Our target is the beta subunit of nitrile hydratase from Alphaproteobacteria, or possibly one domain of it. The site is a largely helical surface where leucines lie among charged and polar side chains.

Here is the target sequence: MNTANPQLEGLYLAVAAINRLLVEKGVLSHEEIQGALQAAERTVLADDKPLAVSTSHQKAIAFPIRLLLLANEASEQGTKCCFEDLAREVGRRT

The binder is an antibody Fv, and it starts as: VH: QVQLQQSGPRLVRPSQTLSLTCAISGDSVSTTGIIWSWIRQSPSRGLEWLGRTSYISKWKNDYAVSVKSRITVNPDTSRNQFTLQLNSVTPEDTALYYCARADASLSLFSGALDYWGQGTLVTVSS VL: QSALTQPASVSGSPGQSITISCTGTSSAKASKSSLSWYQQHPDKAPKVLLYEGSKRPSGVSSRFSGSKSGNTASLTISGLQAEDQADYHCSSHEIKKGIVFGGGTKLTVL

The predicted pose of the binder on its target:
Amino acid sequence: MNTANPQLEGLYLAVAAINRLLVEKGVLSHEEIQGALQAAERTVLADDKPLAVSTSHQKAIAFPIRLLLLANEASEQGTKCCFEDLAREVGRRT
Amino acid sequence: QVQLQQSGPRLVRPSQTLSLTCAISGDSVSTTGIIWSWIRQSPSRGLEWLGRTSYISKWKNDYAVSVKSRITVNPDTSRNQFTLQLNSVTPEDTALYYCARADASLSLFSGALDYWGQGTLVTVSS
Amino acid sequence: QSALTQPASVSGSPGQSITISCTGTSSAKASKSSLSWYQQHPDKAPKVLLYEGSKRPSGVSSRFSGSKSGNTASLTISGLQAEDQADYHCSSHEIKKGIVFGGGTKLTVL
């Protein structure tokens, strides 16, 4: 799933950059960031929601969480991945 | 519980198509978020993931780069099974082939292969 | 080529603890988030022991634990038993590459 909104793409990249800086400064670890994002992912996907929330809607809410999970993994490994690579990988896995 | 039963020929000639079937019981091939994969194992290459099919609002396939030009994985909802077709085989495709299941319904990273078929040794030779 | 490196073999005596490593390279990493460990007895299909680096499925003994230090993931088997003699495989789900496996480690229990 690719976002068609460049402003949202910019926001995801900004959050990923802040997360990298927090790790570089020793404020958080990659593991702490992963844990927080995984908890958010589980909440979005496992919620016993009213019927008004579709599976398509849950997937859209989960997308930025999942993109940031992959960005955090790439950062931990020193692997450079552009937004397109991460977004395509979310789509391949979901 | 969930069981995967494999079938298919054990001997395939070079340049032909290898075809294997994995029948599923205790689950549905179309269950949302469940991933159905083919893996092979040989002494020279170890375990090697080949490809997968999954259903999340629509069917998606994903294939290993090494075999992408030759592989097809097809679900069959009416028989509750999925198949492997590998075209233009050579002796290097001789291996023990497994089908396997993963549950990715709740996590981007939940891709562990929790149920495996019994294995089918396929020999490619003249 | 597999980018996950495992030792070809390890050995230990009953009751001891042993560790099997799975080390990433420049092209693939032993990421905790996508790392799984499998046990494979002779002539049997692999069986998952750990997923997401250290989580155990129901029915897997607490003697099996996982950890990571730098770019190396480790499977630790405590209280080694004769039935632990098997092949052990790590795997990771790599961006763009799909699932990759390590080369496997043969554990011998003496």
């Amino acid at each position: 799933m690719n976002t068609a909104n460049p402003q949202l793409e910019g926001l995801y990249l900004a959050v990923a950059a802040i997360n990298r800086l927090l790790v570089e400064k020793g404020v958080l670890s990659h593991e702490e960031i992963q844990g927080a994002l995984q908890a958010a992912e589980r909440t979005v996907l496992a919620d016993d929601k009213p019927l008004a929330v579709s599976t398509s809607h849950q997937k859209a809410i989960a997308f930025p969480i999942r993109l940031l999970l992959l960005a955090n993994e790439a950062s931990e490994q020193g692997t450079k991945c552009c937004f397109e690579d991460l977004a395509r990988e979310v789509g391949r896995r979901t | 519980q969930v069981q995967l039963q494999q079938s298919g020929p054990r001997l395939v000639r070079p340049s032909q198509t290898l075809s294997l079937t994995c029948a599923i019981s205790g689950d549905s091939v179309s269950t949302t978020g469940i991933i159905w994969s083919w893996i092979r194992q040989s002494p020279s290459r170890g375990l090697e993931w080949l490809g997968r099919t999954s259903y999340i609002s629509k069917w998606k396939n994903d294939y290993a780069v090494s075999v992408k030009s030759r592989i097809t994985v097809n679900p069959d909802t009416s028989r509750n099974q999925f198949t492997l077709q590998l075209n233009s085989v050579t002796p290097e495709d001789t291996a023990l082939y497994y089908c396997a299941r993963a549950d990715a319904s709740l996590s981007l990273f939940s891709g562990a292969l929790d149920y495996w078929g019994q294995g089918t040794l396929v020999t490619v030779s003249s | 080529q597999s980018a996950l490196t495992q030792p070809a073999s390890v050995s230990g005596s009953p009751g001891q603890s042993i560790t099997i490593s799975c080390t990433g390279t420049s092209s693939a990493k032993a990421s905790k988030s996508s790392l799984s460990w499998y046990q494979q007895h002779p002539d049997k299909a692999p069986k998952v022991l750990l997923y997401e680096g250290s989580k155990r499925p129901s029915g897997v003994s607490s003697r099996f634990s996982g950890s990571k230090s730098g770019n190396t993931a480790s499977l630790t088997i405590s209280g080694l038993q004769a039935e632990d003699q098997a092949d052990y495989h790590c795997s990771s789900h790599e961006i763009k590459k799909g699932i990759v496996f390590g080369g496997g480690t043969k554990l011998t229990v003496l």

Every structure and binding outcome here comes from computation, with no experiment behind it. Numbering runs sequentially along each chain. H: and L: mark the binder's heavy and light chains, and residues without a prefix, such as leucine L69, are the target's. Each mutant is built on and compared with the best design so far, which we call the template.

We begin in CDR-L3. Think of E to Y at position L:94 as a large upgrade to predicted binding. The glutamate only grazes E89 and R93, whereas the tyrosine rests against Q77. The pose also shifts, bringing H:F109 against E73, so the benefit may extend beyond the ring's own contact. This mutant becomes the template.

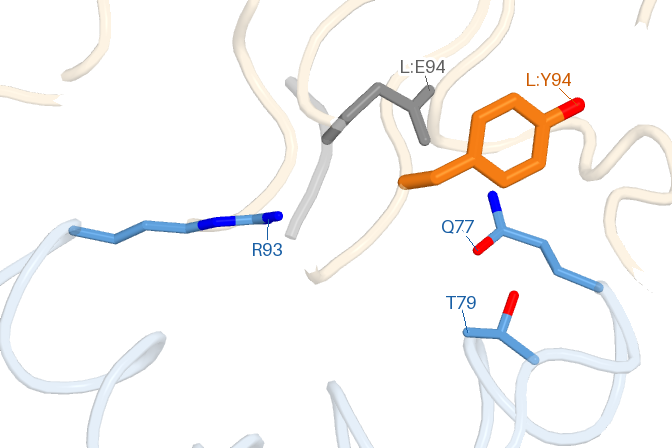
E to Y at position L:94, with the old side chain gray, the new one orange, and target residues Q77, T79 and R93 blue. In every panel, a dashed line is a polar contact in that particular model; the text goes by what most predictions agree on, which may be fewer bonds.

With K to L at position H:60 and S to T at position L:31, the binder's modelled hold on the target tightens. In CDR-H2, the lysine's contacts with G91 and R92 give way to leucine packing against R88. In CDR-L1, threonine keeps a hydrogen bond to E73 and adds packing there, but drops the bond to Q77. Removing a positive charge near arginines may help, though we cannot divide the credit. Both edits enter the template.

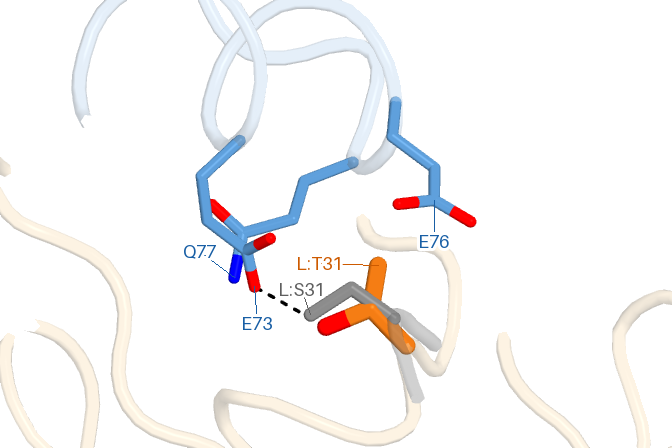
S to T at position L:31, beside E73, E76 and Q77.

For H to F at position L:93, predicted binding is steady. This residue bonds to Q77 through its backbone, which either side chain allows. The new ring also meets E89, to no clear benefit, so we keep the template.

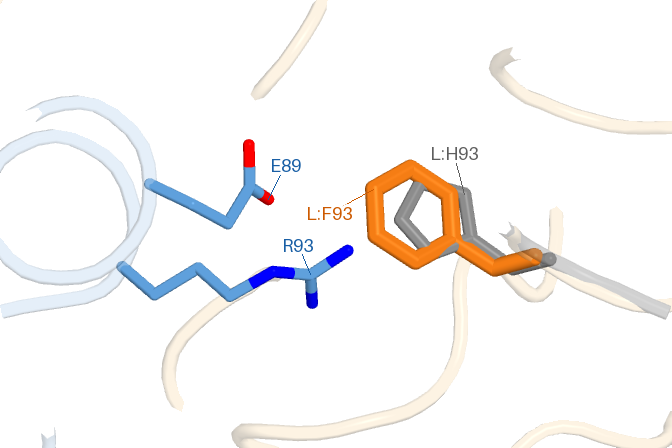
H to F at position L:93, with E89 and R93.

With S to A at position H:110, T to F at L:31, S to K at L:34 and H to Y at L:93 introduced, predicted affinity falls sharply. The mutant cannot be placed reliably, so its contacts are unknown. In the template, L:T31 and L:S34 both hydrogen-bond to E73, and bulkier replacements may not fit there.

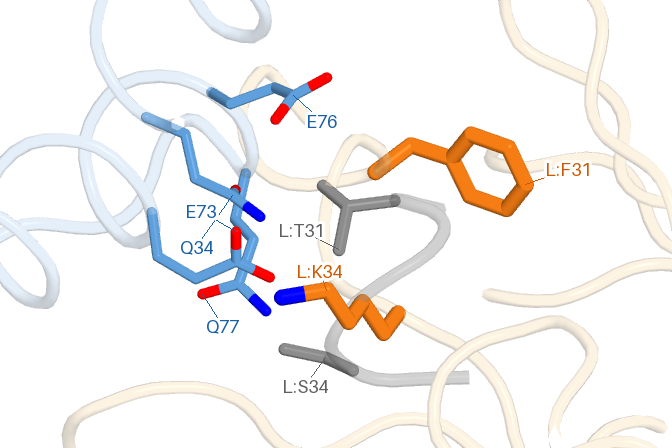
T to F at position L:31 and S to K at L:34, laid onto the template's pose near E73 and Q77.

The outcome of L to T at position H:108 is a large loss of predicted binding. This CDR-H3 leucine nestles against R66, L69, L70 and R93, while threonine makes no lasting contact. Neighboring backbone bonds to R93 go too. A short, polar side chain probably cannot cover this greasy patch.

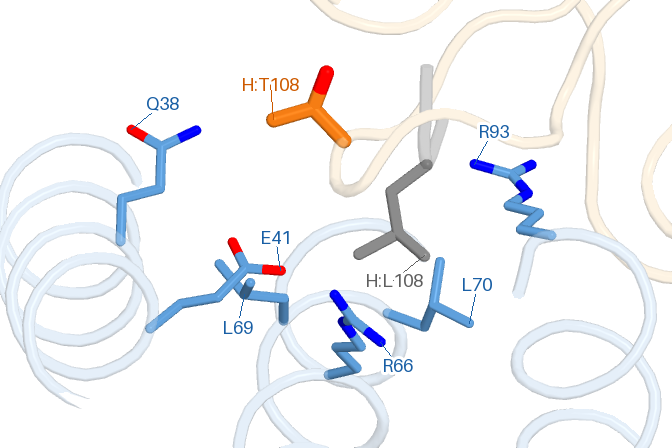
L to T at position H:108, with R66, L69, L70 and R93.

Think of T to S at position L:31 as a downgrade to computed binding. Serine bonds to E73 and Q77 but no longer packs against E73, and some heavy-chain contacts lapse. Threonine's extra methyl seems useful in this setting, and it stays in the template.

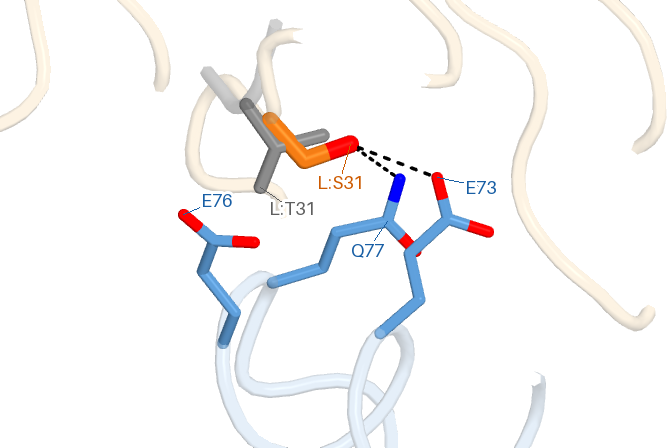
T to S at position L:31, beside E73, E76 and Q77.

With F to W at position H:109, the predicted hold loosens greatly. Phenylalanine sits among Q34, L69, L70 and E73. Of these, tryptophan keeps only L70, reaching instead to E89 and R93, while H:L108 loses R66. The double ring appears too large to sit the same way.

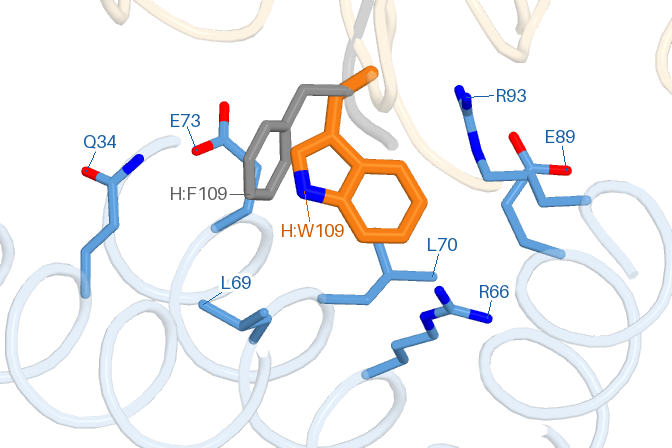
F to W at position H:109, with Q34, L69, L70, E73, E89 and R93.

For I to N at position H:56, A to S at H:104, A to G at L:28 and K to V at L:29, expected binding is about level. Asparagine trades packing on G91 and R92 for hydrogen bonds to K59 and the G91 backbone, and serine bonds to the R93 backbone. Meanwhile, L:29 loses its backbone bond to Q77. Gains and losses may cancel, and nothing is carried forward.

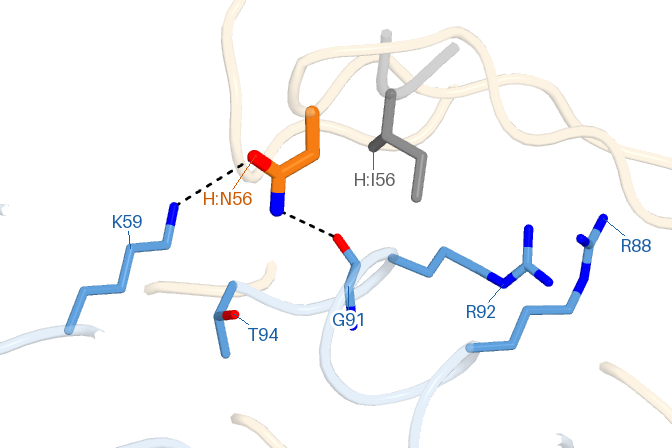
I to N at position H:56, near K59, G91 and R92.

With A to E at position L:28 introduced, computed affinity holds steady. Both residues merely brush Q77, so the added charge presumably has little to act on. The template stands.

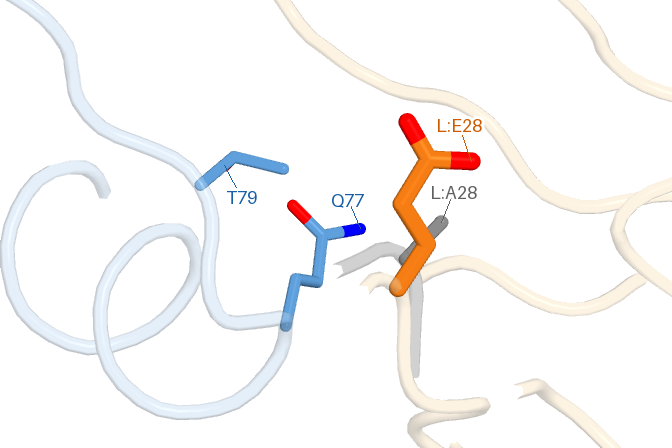
A to E at position L:28, with Q77 and T79.

The outcome of S to N at position L:34 is a loss of modelled binding. Serine hydrogen-bonds to E73 and Q77, while asparagine hardly engages either, and L:I95 slips off D85 and E89. Polarity alone seems insufficient here: the short reach of the hydroxyl probably matters.

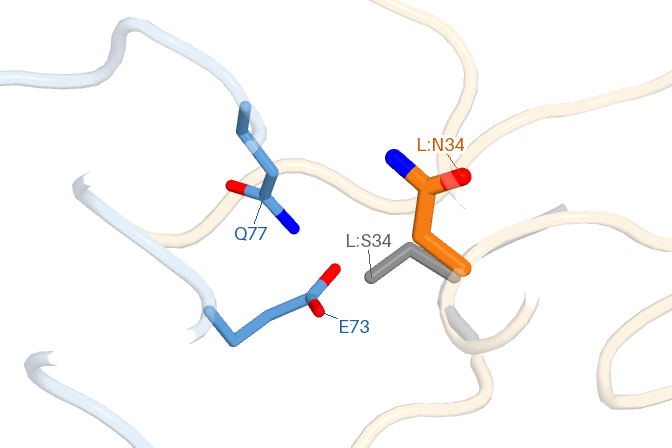
S to N at position L:34, with E73 and Q77.

Think of F to Q at position H:109 as a large downgrade to predicted binding. Glutamine bonds to Q34 and still touches E73, but it leaves L69 and L70, and the loop loses backbone bonds to R93. A hydrogen bond is apparently poor compensation for a ring lying against leucines.

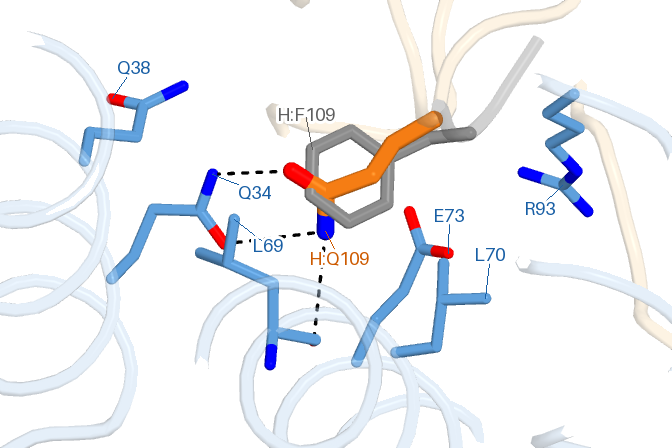
F to Q at position H:109, with Q34, L69, L70 and E73.

With I to N at position H:56, S to E at H:105, K to V at L:29 and K to M at L:96, the computed hold is essentially unchanged. Asparagine again bonds to K59 and G91, glutamate finds no stable partner, and valine preserves the Q77 contacts. Methionine gives up a salt bridge to D85 but lies against both C81 and D85. We keep the template.

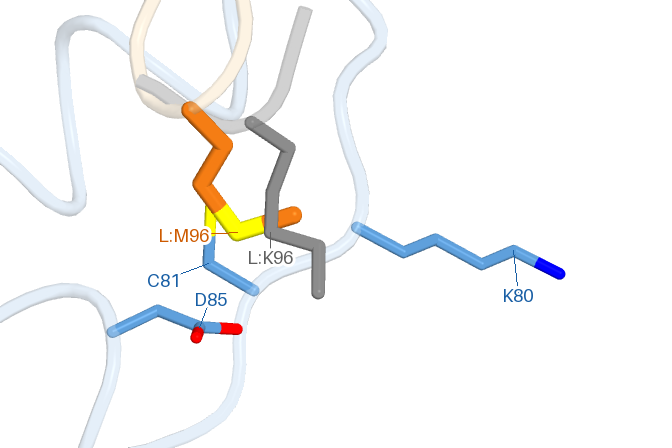
K to M at position L:96, near K80, C81 and D85.

For I to D at position H:56 with F to Y at H:109, predicted binding is steady. Aspartate forms a salt bridge with K59, while tyrosine keeps L70 and E73 but loses Q34 and L69. Either the similar ring is tolerated or the salt bridge offsets its cost, and this pair cannot tell us which. Neither edit is kept.

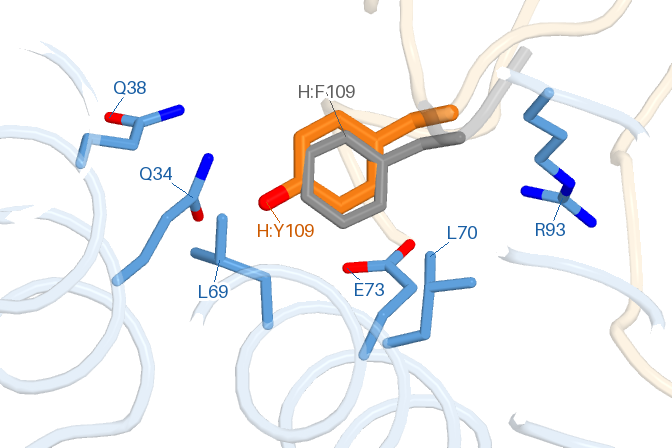
F to Y at position H:109, with Q34, L69, L70 and E73.

With K to V at position L:96 introduced, modelled affinity stays about the same. Valine still lies against D85 without the salt bridge, which suggests that this charge pair adds little. The template keeps its lysine.

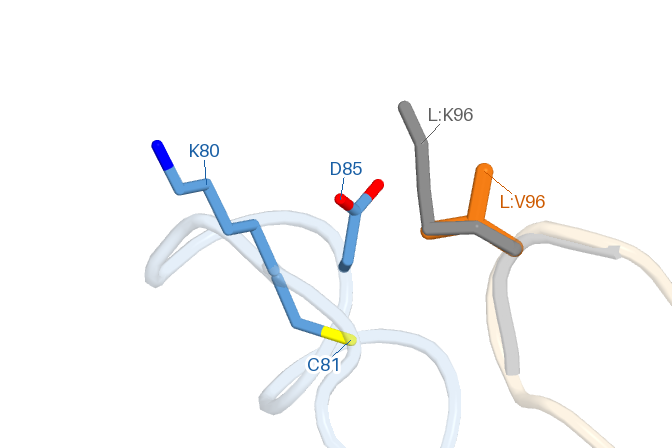
K to V at position L:96, near K80, C81 and D85.

The outcome of G to N at position H:33, S to A at H:54, S to D at L:33 and S to V at L:34 is a large loss of expected binding. H:33 remains marginal, but the serines' hydrogen bonds to R92, Q34, E73 and Q77 disappear. The aspartate also lands near E73 and E76. Lost bonds and repulsion between acids could both contribute.

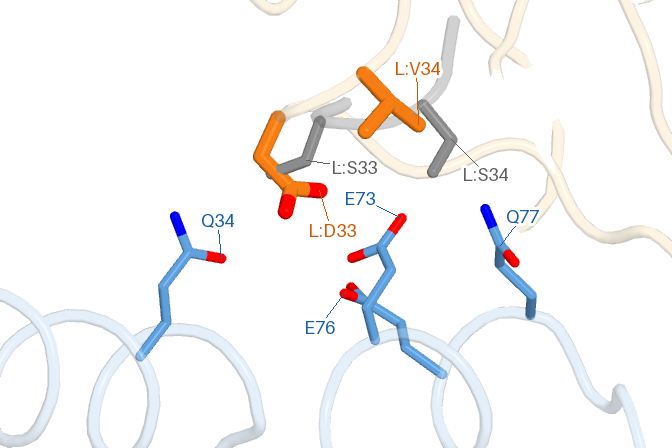
S to D at position L:33 and S to V at L:34, with Q34, E73, E76 and Q77.

Think of R to Y at position H:52, N to D at H:61, S to W at H:107 and I to R at L:95 as a severe downgrade to predicted binding. No trustworthy pose emerges to explain it. In the template, L:I95 is tucked against L70, C81, D85 and E89, where arginine might fit badly, but any of these edits could be responsible.

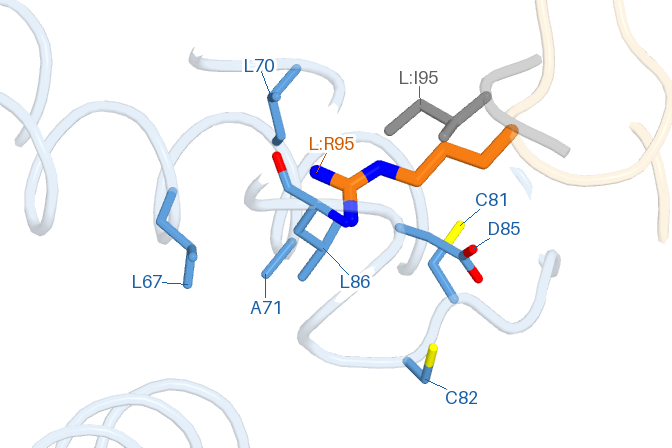
I to R at position L:95, laid onto the template's pose near L70, C81 and D85.

With S to L at position L:34 and S to D at L:92, the modelled hold loosens considerably. Leucine touches E73 but cannot reproduce the serine's hydrogen bonds to E73 and Q77. The aspartate does bond to Q77, apparently without making up the difference.

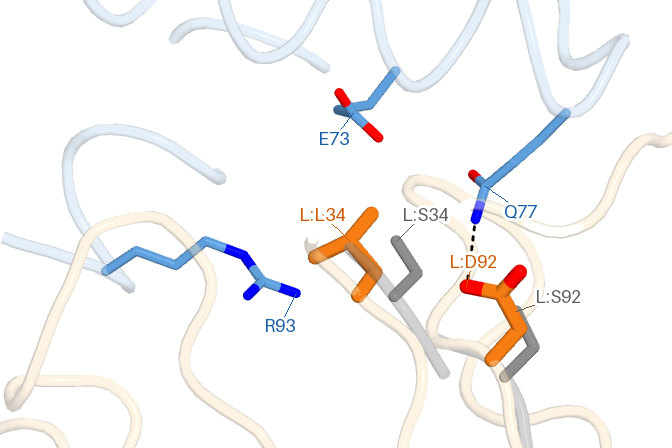
S to L at position L:34 and S to D at L:92, with E73, Q77 and R93.

For I to N at position H:56, G to E at H:111, T to S at L:31 and H to F at L:93, predicted binding is higher. Where glycine scarcely reaches R93, glutamate forms a salt bridge with it, despite lying near E89. Asparagine bonds to the backbones of G91 and R92, phenylalanine meets E89, and serine keeps the E73 bond with less packing. The salt bridge is a tempting explanation, since the other edits also appear in neutral or weaker mutants, but it is never tested alone. All four edits are carried forward.

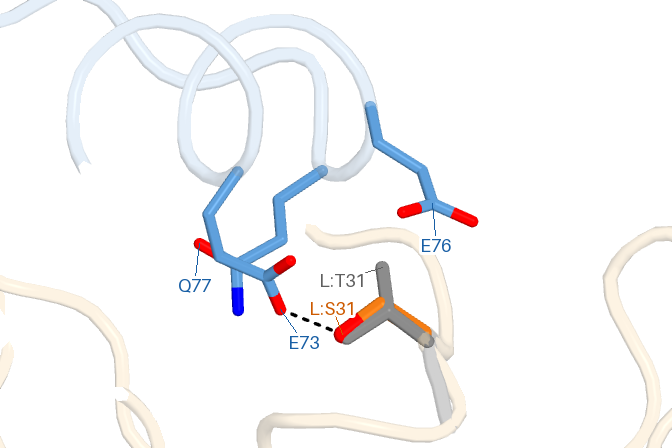
T to S at position L:31, shown with E73, E76 and Q77.

That mutant is the best of the series, and it is predicted to bind far better than the start. It differs by H:N56, H:L60, H:E111, L:F93 and L:Y94, with L:31 back at serine.

Here is its sequence: VH: QVQLQQSGPRLVRPSQTLSLTCAISGDSVSTTGIIWSWIRQSPSRGLEWLGRTSYNSKWLNDYAVSVKSRITVNPDTSRNQFTLQLNSVTPEDTALYYCARADASLSLFSEALDYWGQGTLVTVSS VL: QSALTQPASVSGSPGQSITISCTGTSSAKASKSSLSWYQQHPDKAPKVLLYEGSKRPSGVSSRFSGSKSGNTASLTISGLQAEDQADYHCSSFYIKKGIVFGGGTKLTVL

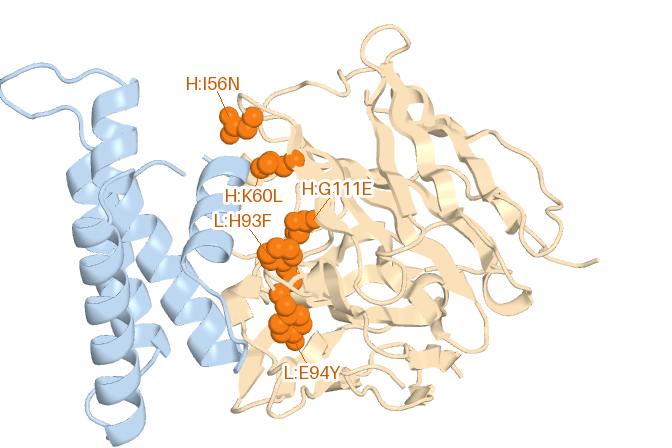
The whole final complex, with the target pale blue, the binder pale orange, and side chains that differ from the start as orange spheres.

So what does this target want from a binder? Over L69 and L70, the predictions favor closely fitted hydrophobic side chains: leucine at H:108 and phenylalanine at H:109, where tyrosine may be tolerated. Around E73 and Q77, they favor serine at L:34, tyrosine at L:94 and a small hydroxyl residue at L:31, with threonine ahead in the direct comparison. Facing R88, R92 and R93, they favor leucine at H:60 and glutamate at H:111, though both preferences rest on combined edits. Isoleucine at L:95 looks worth keeping, while L:28, L:93 and L:96 allow some variety.

The predictions argue against threonine at H:108, glutamine or tryptophan at H:109, larger residues at L:34 and, less certainly, an acid at L:33 beside the target's glutamates. Above all, they favor preserving the hydrophobic fit of CDR-H3 and the small hydrogen-bonding side chains of CDR-L1.